# Mutational analysis of a minibinder against an SRPBCC domain protein

The target is a bacterial ligand-binding SRPBCC domain-containing protein.

Target sequence: MIIKIKSRLSCPFDCIISNFDIALFNALKPPLVPLKVIRFDGCLKGDEVHLELGFGKTWKSVIVDNSKTDNQWCFIDEGFALPTPLKFWRHIHKVEKLSDSESLILDHIVFKSSSKLLDILIYPLLFIQFKIRTPLYKKFFKTIHA

Starting binder sequence: QDDDDDDDDDDDDRMIRFWTAYHLAVAAALAALRRRRARARRRGNPSDADDIDSVLEGILELALAAWI

The predicted pose of the binder on its target:
């Protein structure tokens, strides 16, 4: 299954990419949820993110690729330890410069679970979870670049 | 009109409050399911319903945890 979320921000490209760190990651976290960030290395190839979900369950991803140009910044994470029923996870994070004052964040997710039926049931929940990123990004970057 | 920052701020705040309530409901459902499963494990005899509960727990966890 594929999810693509585009978020248009009134924030310069360099401002977004320099603040794409643990503070942004925590701002995207659902409130009042007992998720723990165990490890957050960053957005460079080989960097890892480890989450604890409760009852000994974990989510571990690694950055498999990253790139930067004057107009585009990108990194890709893939899950190597995923909670049941998730079997495959790839999240392409991309920031594109639209102008000197506007940028686009693309969240492009590819996932697979144990079956197509489960993929269809999971899809709307994950779509909701990533759709909320748009207002969360806007709120976060307004406090930084108002 | 969609470019008007003042109206977008109010709508964004309402959306965030709605999804906060939604996440609280999902988190409550997950906590209840985990408690039910913990009680079943203490009895030592998980049923076929426990296999369904394991799938449901995983789905609810994805709804909360997938922000990477």
């Amino acid at each position: 299954m594929i999810i693509k979320i585009k978020s248009r921000l009134s924030c310069p490209f360099d401002c977004i990419i320099s603040n794409f760190d643990i503070a942004l990651f925590n701002a995207l976290k659902p409130p009042l949820v007992p998720l723990k960030v165990i490890r957050f290395d960053g957005c460079l190839k080989g960097d890892e993110v480890h989450l604890e979900l409760g009852f000994g369950k974990t989510w571990k991803s690694v950055i498999v690729d990253n790139s930067k140009t004057d107009n585009q910044w990108c990194f890709i994470d893939e899950g190597f330890a995923l909670p049941t029923p998730l079997k495959f996870w790839r999240h392409i994070h991309k920031v594109e410069k639209l102008s000197d004052s506007e940028s686009l964040i693309l969240d492009h997710i590819v996932f697979k679970s144990s079956s197509k039926l489960l993929d269809i049931l999971i899809y709307p929940l994950l779509f909701i979870q990533f759709k909320i990123r748009t207002p969360l990004y806007k709120k976060f970057f307004k406090t930084i670049h108002a | 009109q969609d470019d008007d920052d003042d109206d977008d701020d109010d709508d964004d705040d309402r959306m965030i409050r709605f999804w906060t309530a939604y996440h609280l409901a999902v988190a409550a459902a997950l906590a209840a399911l985990r408690r039910r499963r913990a009680r079943a494990r203490r009895r030592g005899n998980p049923s076929d319903a426990d296999d369904i509960d394991s799938v449901l727990e995983g789905i609810l966890e994805l709804a909360l945890a997938a922000w990477i």

All structures and binding changes described here are computational predictions, not experimental observations.

## The C-terminal loop and the two helices

The first trial, W67Q, replaces a tryptophan in the binder's C-terminal loop that touches target F25, L28, K29, P30, L35 and L51. If this mutation is made, the binder is predicted to bind equally well, so the starting design remains the current lead. Glutamine covers less surface but hydrogen bonds to target Q129 and the K29 backbone, which may offset the lost packing.

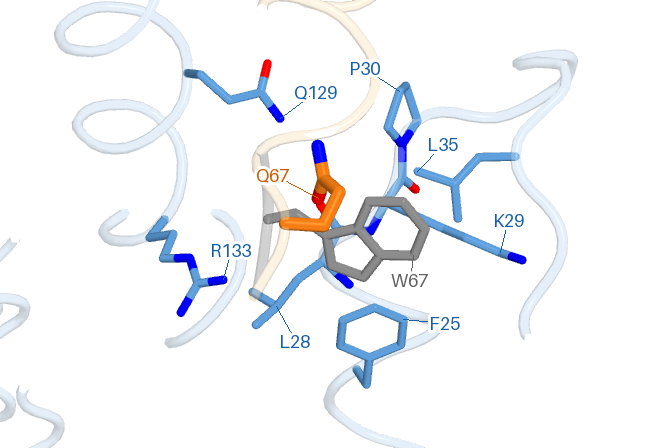
Binder W67Q near target F25, K29 and Q129, with the old side chain gray, the new one orange and target residues blue. These views use one predicted model apiece and draw its polar contacts as dashes; a bond that most other predictions lack is treated as absent in the text.

Trial 2, R41P/E57K, changes a residue in each binder helix, neither in steady contact with the target. As far as predicted binding goes, the pair is neutral and is set aside. The new residues also find no lasting partner, which probably explains the result.

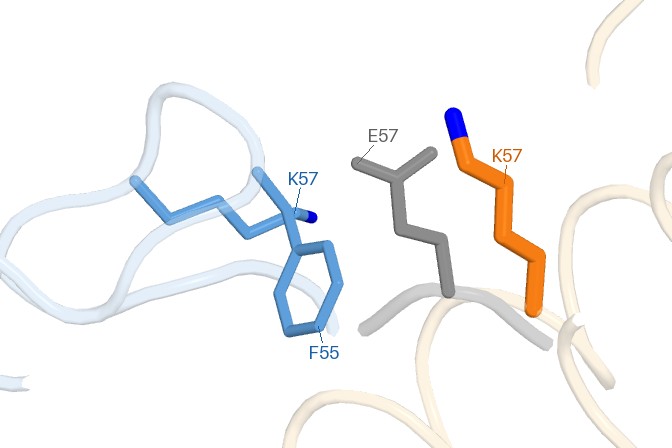
Binder E57K, shown with target F55 and K57.

Trial 3 evaluates I16L, in helix 1, where isoleucine rests against target P135 and L136. This binder is computed to bind about as strongly as the current lead, which is retained. Leucine meets the same residues, suggesting that either aliphatic shape suits this patch.

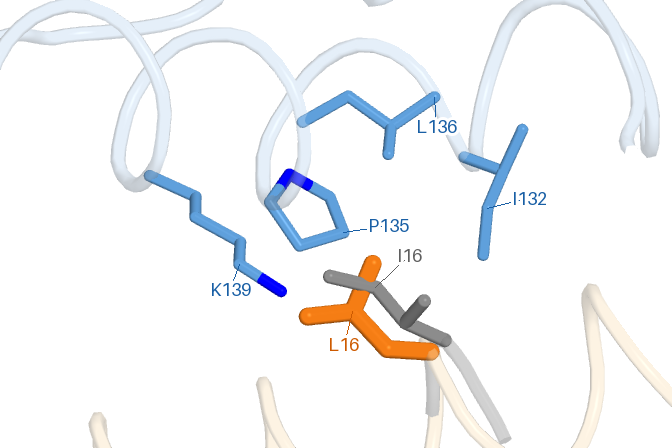
Binder I16L beside target P135 and L136.

Trial 4, A65L, enlarges a helix 2 alanine that touches target L53. The predicted consequence is preserved binding, and the mutation is not kept. Leucine additionally reaches target L35, W59 and P83, and the contacts do not explain why this brings no gain.

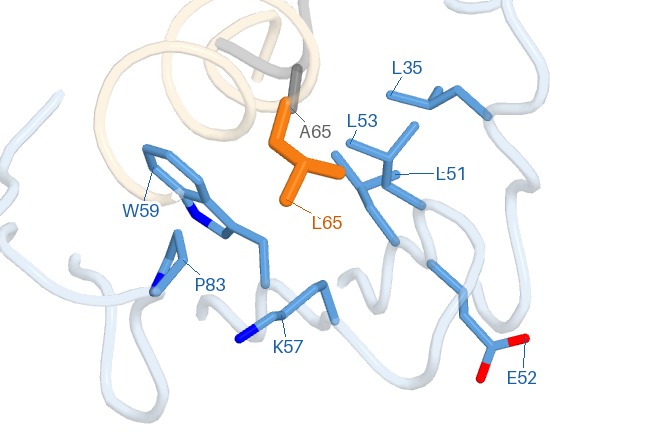
Binder A65L among target L35, L53, W59 and P83.

Trial 5 is R34W/I68Y. Binder R34 lies against target F55, and the terminal I68 against target F25, L51 and W59. The variant is expected to bind about as tightly as the current lead and is set aside. Tryptophan makes no stable contact, while tyrosine trades target L51 and W59 for V49, S61 and D77. The mutations could be individually neutral or could cancel.

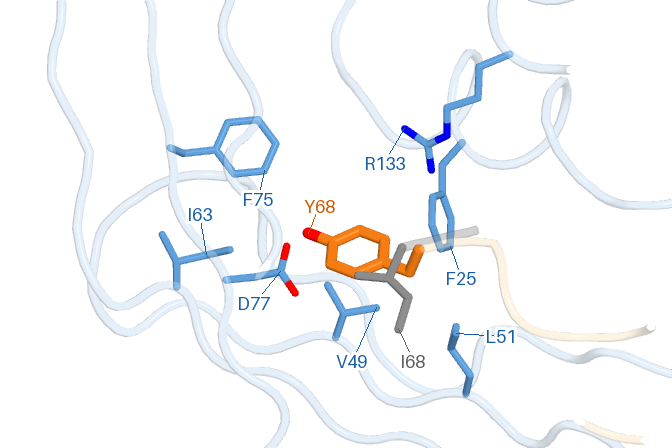
Binder I68Y with target F25, V49, L51 and D77.

Trial 6, A65M/W67Q, replaces both the alanine beside target L53 and the tryptophan lying against target F25 and its neighbours. If both mutations are made, the binder is predicted to bind better, and it becomes the current lead. Methionine extends across target strand residues L51, E52, L53, K57, T58 and W59, and also meets L35 and P83. Glutamine again hydrogen bonds to target Q129. Because W67Q alone changes little, the long, flexible methionine is the likelier source of the gain, although it may depend on the accompanying glutamine.

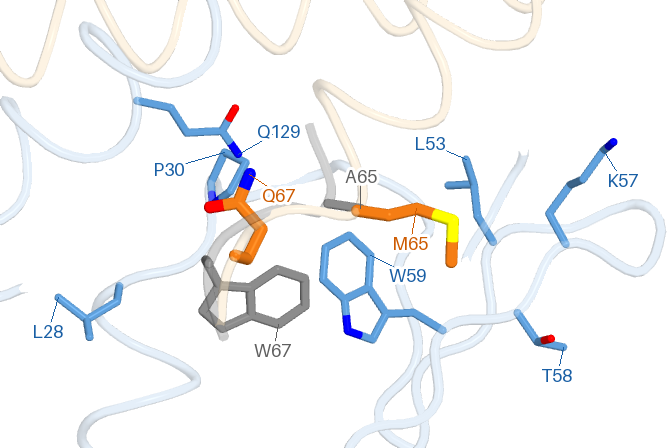
Binder A65M/W67Q with target P30, L53, W59 and Q129.

## The target-facing side of helix 1

Trial 7, D12Q, removes the charge from an aspartate that, in the current lead, touches target P135 and forms a salt bridge with K138. For predicted binding, the mutation is neutral and is not adopted. Glutamine rests against both target residues, so the salt bridge appears dispensable.

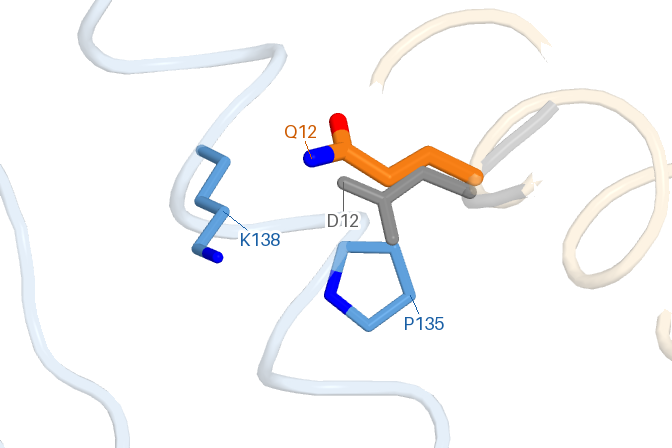
Binder D12Q beside target P135 and K138.

Trial 8 evaluates D12N, placing a shorter amide at the same site by target P135 and K138. Modelled binding is about as strong as that of the current lead, so aspartate stays. Asparagine also touches both residues, supporting the inference that charge matters little here.

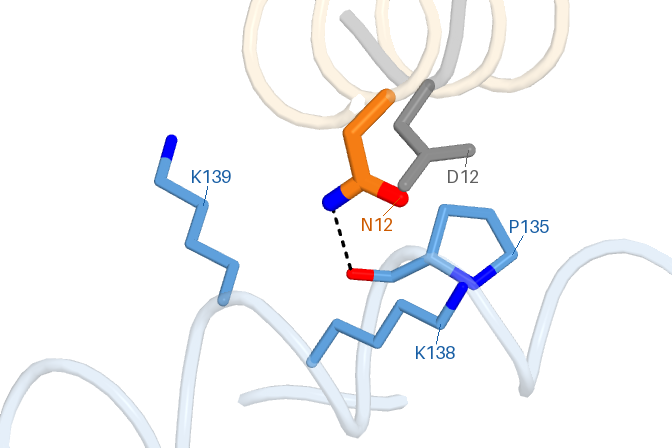
Binder D12N near target P135, K138 and K139.

Trial 9, H23N, replaces a histidine that now contacts only target P30. The computed consequence is strengthened binding, and the mutation joins the current lead. Asparagine keeps that contact and hydrogen bonds to target Q129, as histidine does in the starting design. Binder Y22 also regains target I128. The compact amide plausibly fits this polar site better in the altered interface.

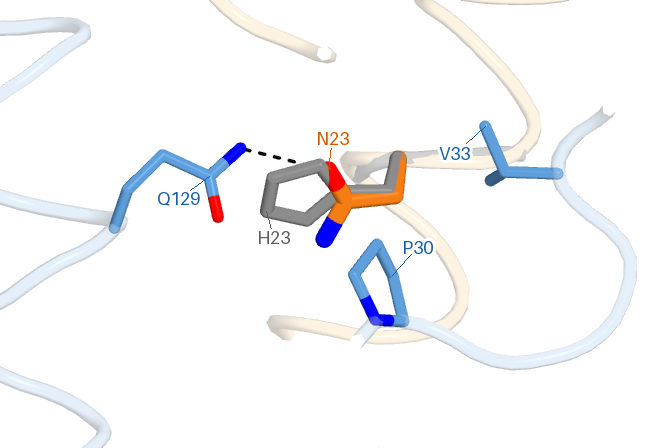
Binder H23N with target P30, V33 and Q129.

Trial 10 combines D8R/L30F/R34K. Binder D8 and L30 only graze target K138 and L53, respectively, while binder R34 lies on target F55 and hydrogen bonds to the G54 backbone. The variant is predicted to bind far less tightly than the current lead and is discarded. Binder R8 has no steady partner, and F30 and K34 both meet target F55, without the backbone bond. The salt bridge from binder E61 to target K57 also disappears. Crowding and lost polar contacts may contribute, but no single mutation can be blamed.

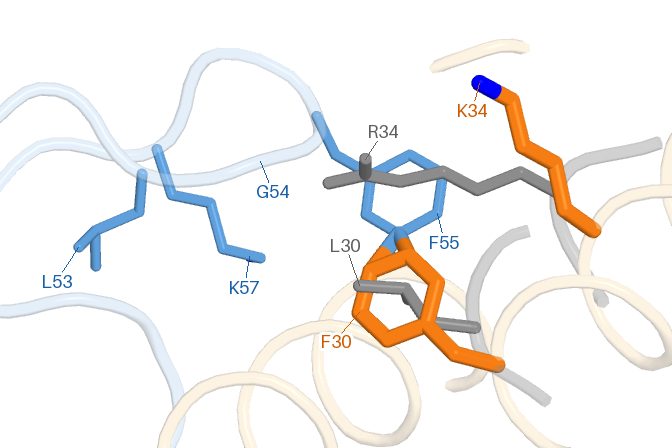
Binder L30F/R34K beside target L53, G54, F55 and K57.

## The C-terminus and helix 2

Trial 11, I68S, changes the terminal isoleucine, which in the current lead sits against target V49, L51 and W59. If serine takes its place, the binder is expected to bind better, and this becomes the current lead. Serine retains the contact with target W59 and a backbone hydrogen bond to H91, while adding hydrogen bonds to target S61 and D77. A small hydroxyl group probably satisfies polar partners that isoleucine cannot, and that the bulky tyrosine of trial 5 touches without bonding.

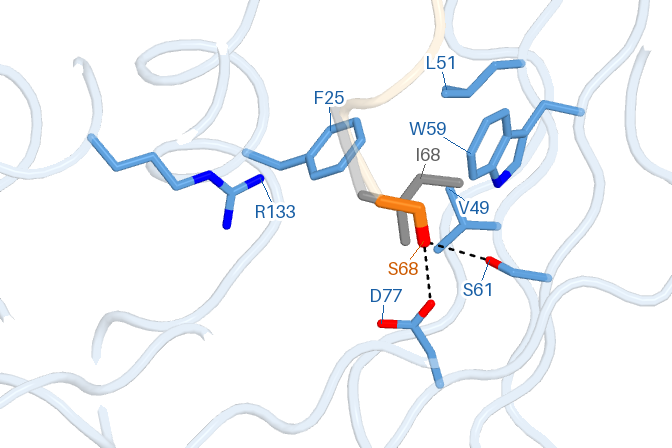
Binder I68S among target W59, S61 and D77.

Trial 12, D5P/I59V, alters an aspartate that brushes target K142 and a helix 2 isoleucine resting on target I122. As far as modelled binding goes, the pair is neutral and is not carried forward. Proline has no steady contact, valine touches target L121 and I122, and binder D13 loses its salt bridge to target K139. Valine appears to be an adequate hydrophobic substitute.

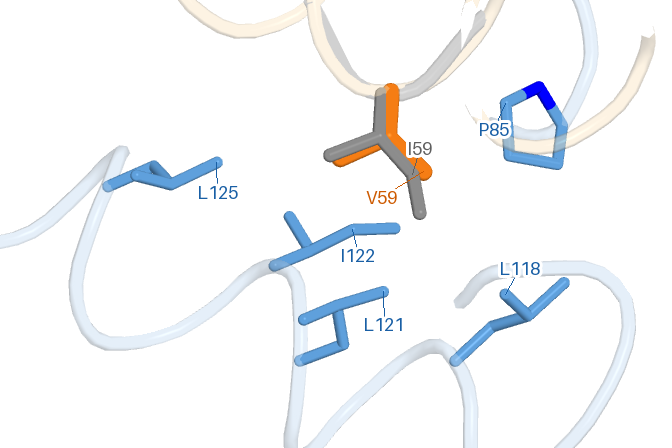
Binder I59V near target L118, L121 and I122.

Trial 13 evaluates M65I, replacing the methionine that spans the target strands around L53 and W59 and reaches K57 and P83. This binder is predicted to bind more weakly than the current lead, so methionine stays. Isoleucine preserves much of the packing but loses target K57 and P83. Together with the neutral leucine of trial 4, this suggests that the site rewards a long, unbranched side chain more than hydrophobicity alone.

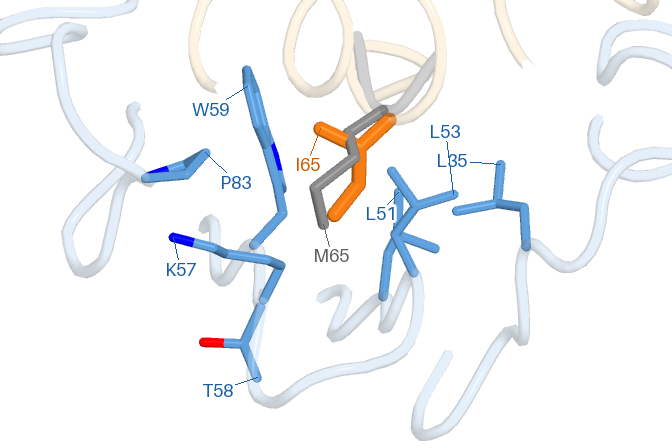
Binder M65I with target L53, K57, W59 and P83.

Trial 14 applies I59V alone to the isoleucine on target I122. The expected consequence is preserved binding, leaving the current lead unchanged. Valine again touches target L121 and I122, and the bridge from binder D13 to target K139 again disappears. That loss therefore does not require D5P and seems to cost little.

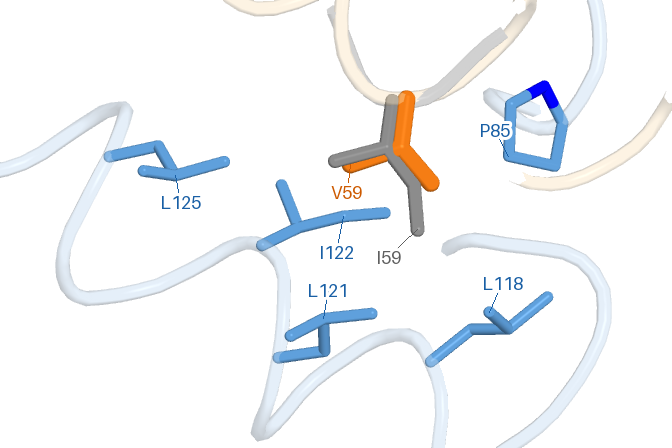
Binder I59V with target P85, L121, I122 and L125.

## Positions around the target loop at P31 to V33

Trial 15 is T20Y/A27L/V55D. Binder T20 lies against target P31, while A27 and V55 make only glancing contact with target P34 and L118, respectively. The variant is computed to bind more tightly than the current lead and replaces it. Tyrosine stays on target P31, leucine reaches V33, and aspartate settles against L118. Binder Y22 also gains a hydrogen bond to the backbone of target L125. Fuller coverage of the nonpolar target loop is a reasonable explanation, although the individual contributions are unresolved.

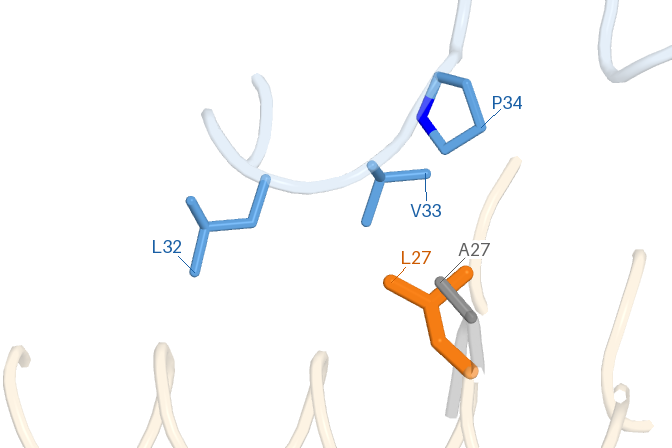
Binder A27L beside target L32, V33 and P34.

Trial 16, L64Q, changes a helix 2 leucine that contacts target V33 and L53. In terms of predicted binding, the mutation is detrimental and is dropped. Glutamine keeps target V33 but loses L53, and binder L27 shifts from target V33 to L32. A polar amide is probably a poor link between these hydrophobic surfaces.

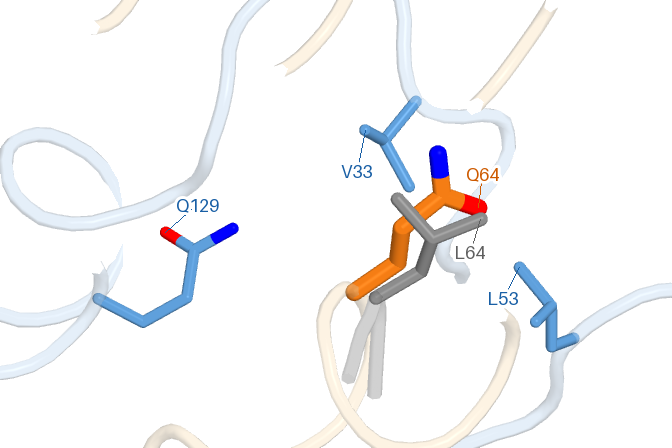
Binder L64Q with target V33, L53 and Q129.

Trial 17 combines D7P/D12I/L64A. Binder D7 has no steady partner, D12 touches target P135, and L64 spans target V33 and L53. If these mutations are made, the binder is predicted to bind far worse, so the current lead stands. Proline meets target K138 and isoleucine keeps P135, but alanine only skims target P30, V33 and Q129. Lost leucine packing is a likely cause, consistent with trial 16, although the other mutations, including a proline within a helix, may share responsibility.

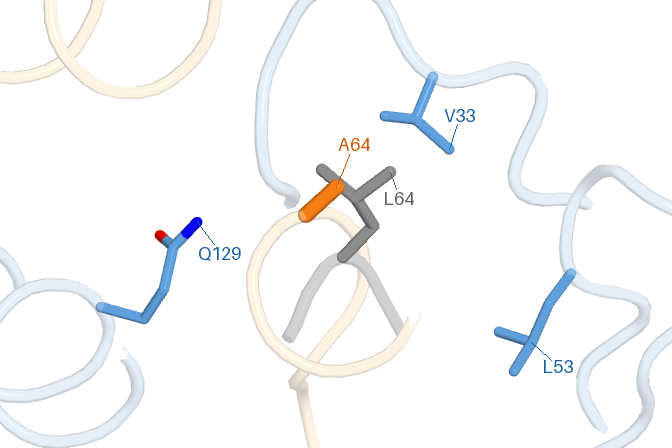
Binder L64A with target V33, L53 and Q129.

## The interface as a whole

The best design is that of trial 15, which carries T20Y/H23N/A27L/V55D/A65M/W67Q/I68S. It is predicted to bind far better than the starting design, and its interface is modelled with confidence.

Final binder sequence: QDDDDDDDDDDDDRMIRFWYAYNLAVLAALAALRRRRARARRRGNPSDADDIDSDLEGILELALMAQS

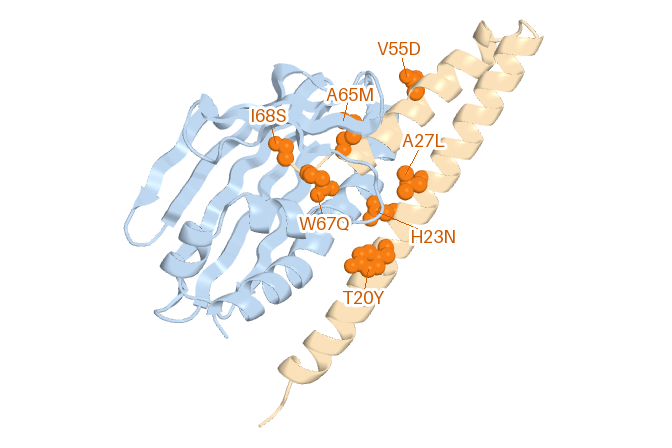
The final complex, with the target pale blue, the binder pale orange and side chains that differ from the start as orange spheres.

The predictions favor a binder anchored by the end of helix 2 and the loop that follows. Binder position 65 is best served by a long, flexible methionine lying across the target strands, and position 64 by a hydrophobic side chain, such as leucine, that spans target V33 and L53. Binder I59 and L62 extend this nonpolar surface to target P85 and I122, although L62 is never varied.

Small polar residues are favored where they find specific partners: serine at binder position 68 for target S61 and D77, and asparagine at binder position 23 for target Q129. Along helix 1, the unvaried W19 and Y22 provide broad aromatic contact, while Y20 and L27 cover the target loop and are supported only as a set with binder D55.

Binder positions 12, 16 and 59 tolerate conservative changes, and position 67 accepts tryptophan or glutamine in the starting design. The predictions argue against isoleucine at binder position 65, a polar or probably a very small residue at 64, and the D8R/L30F/R34K combination. Added contacts alone do not ensure better predicted binding, which appears to depend on matching each side chain's shape and polarity to its site.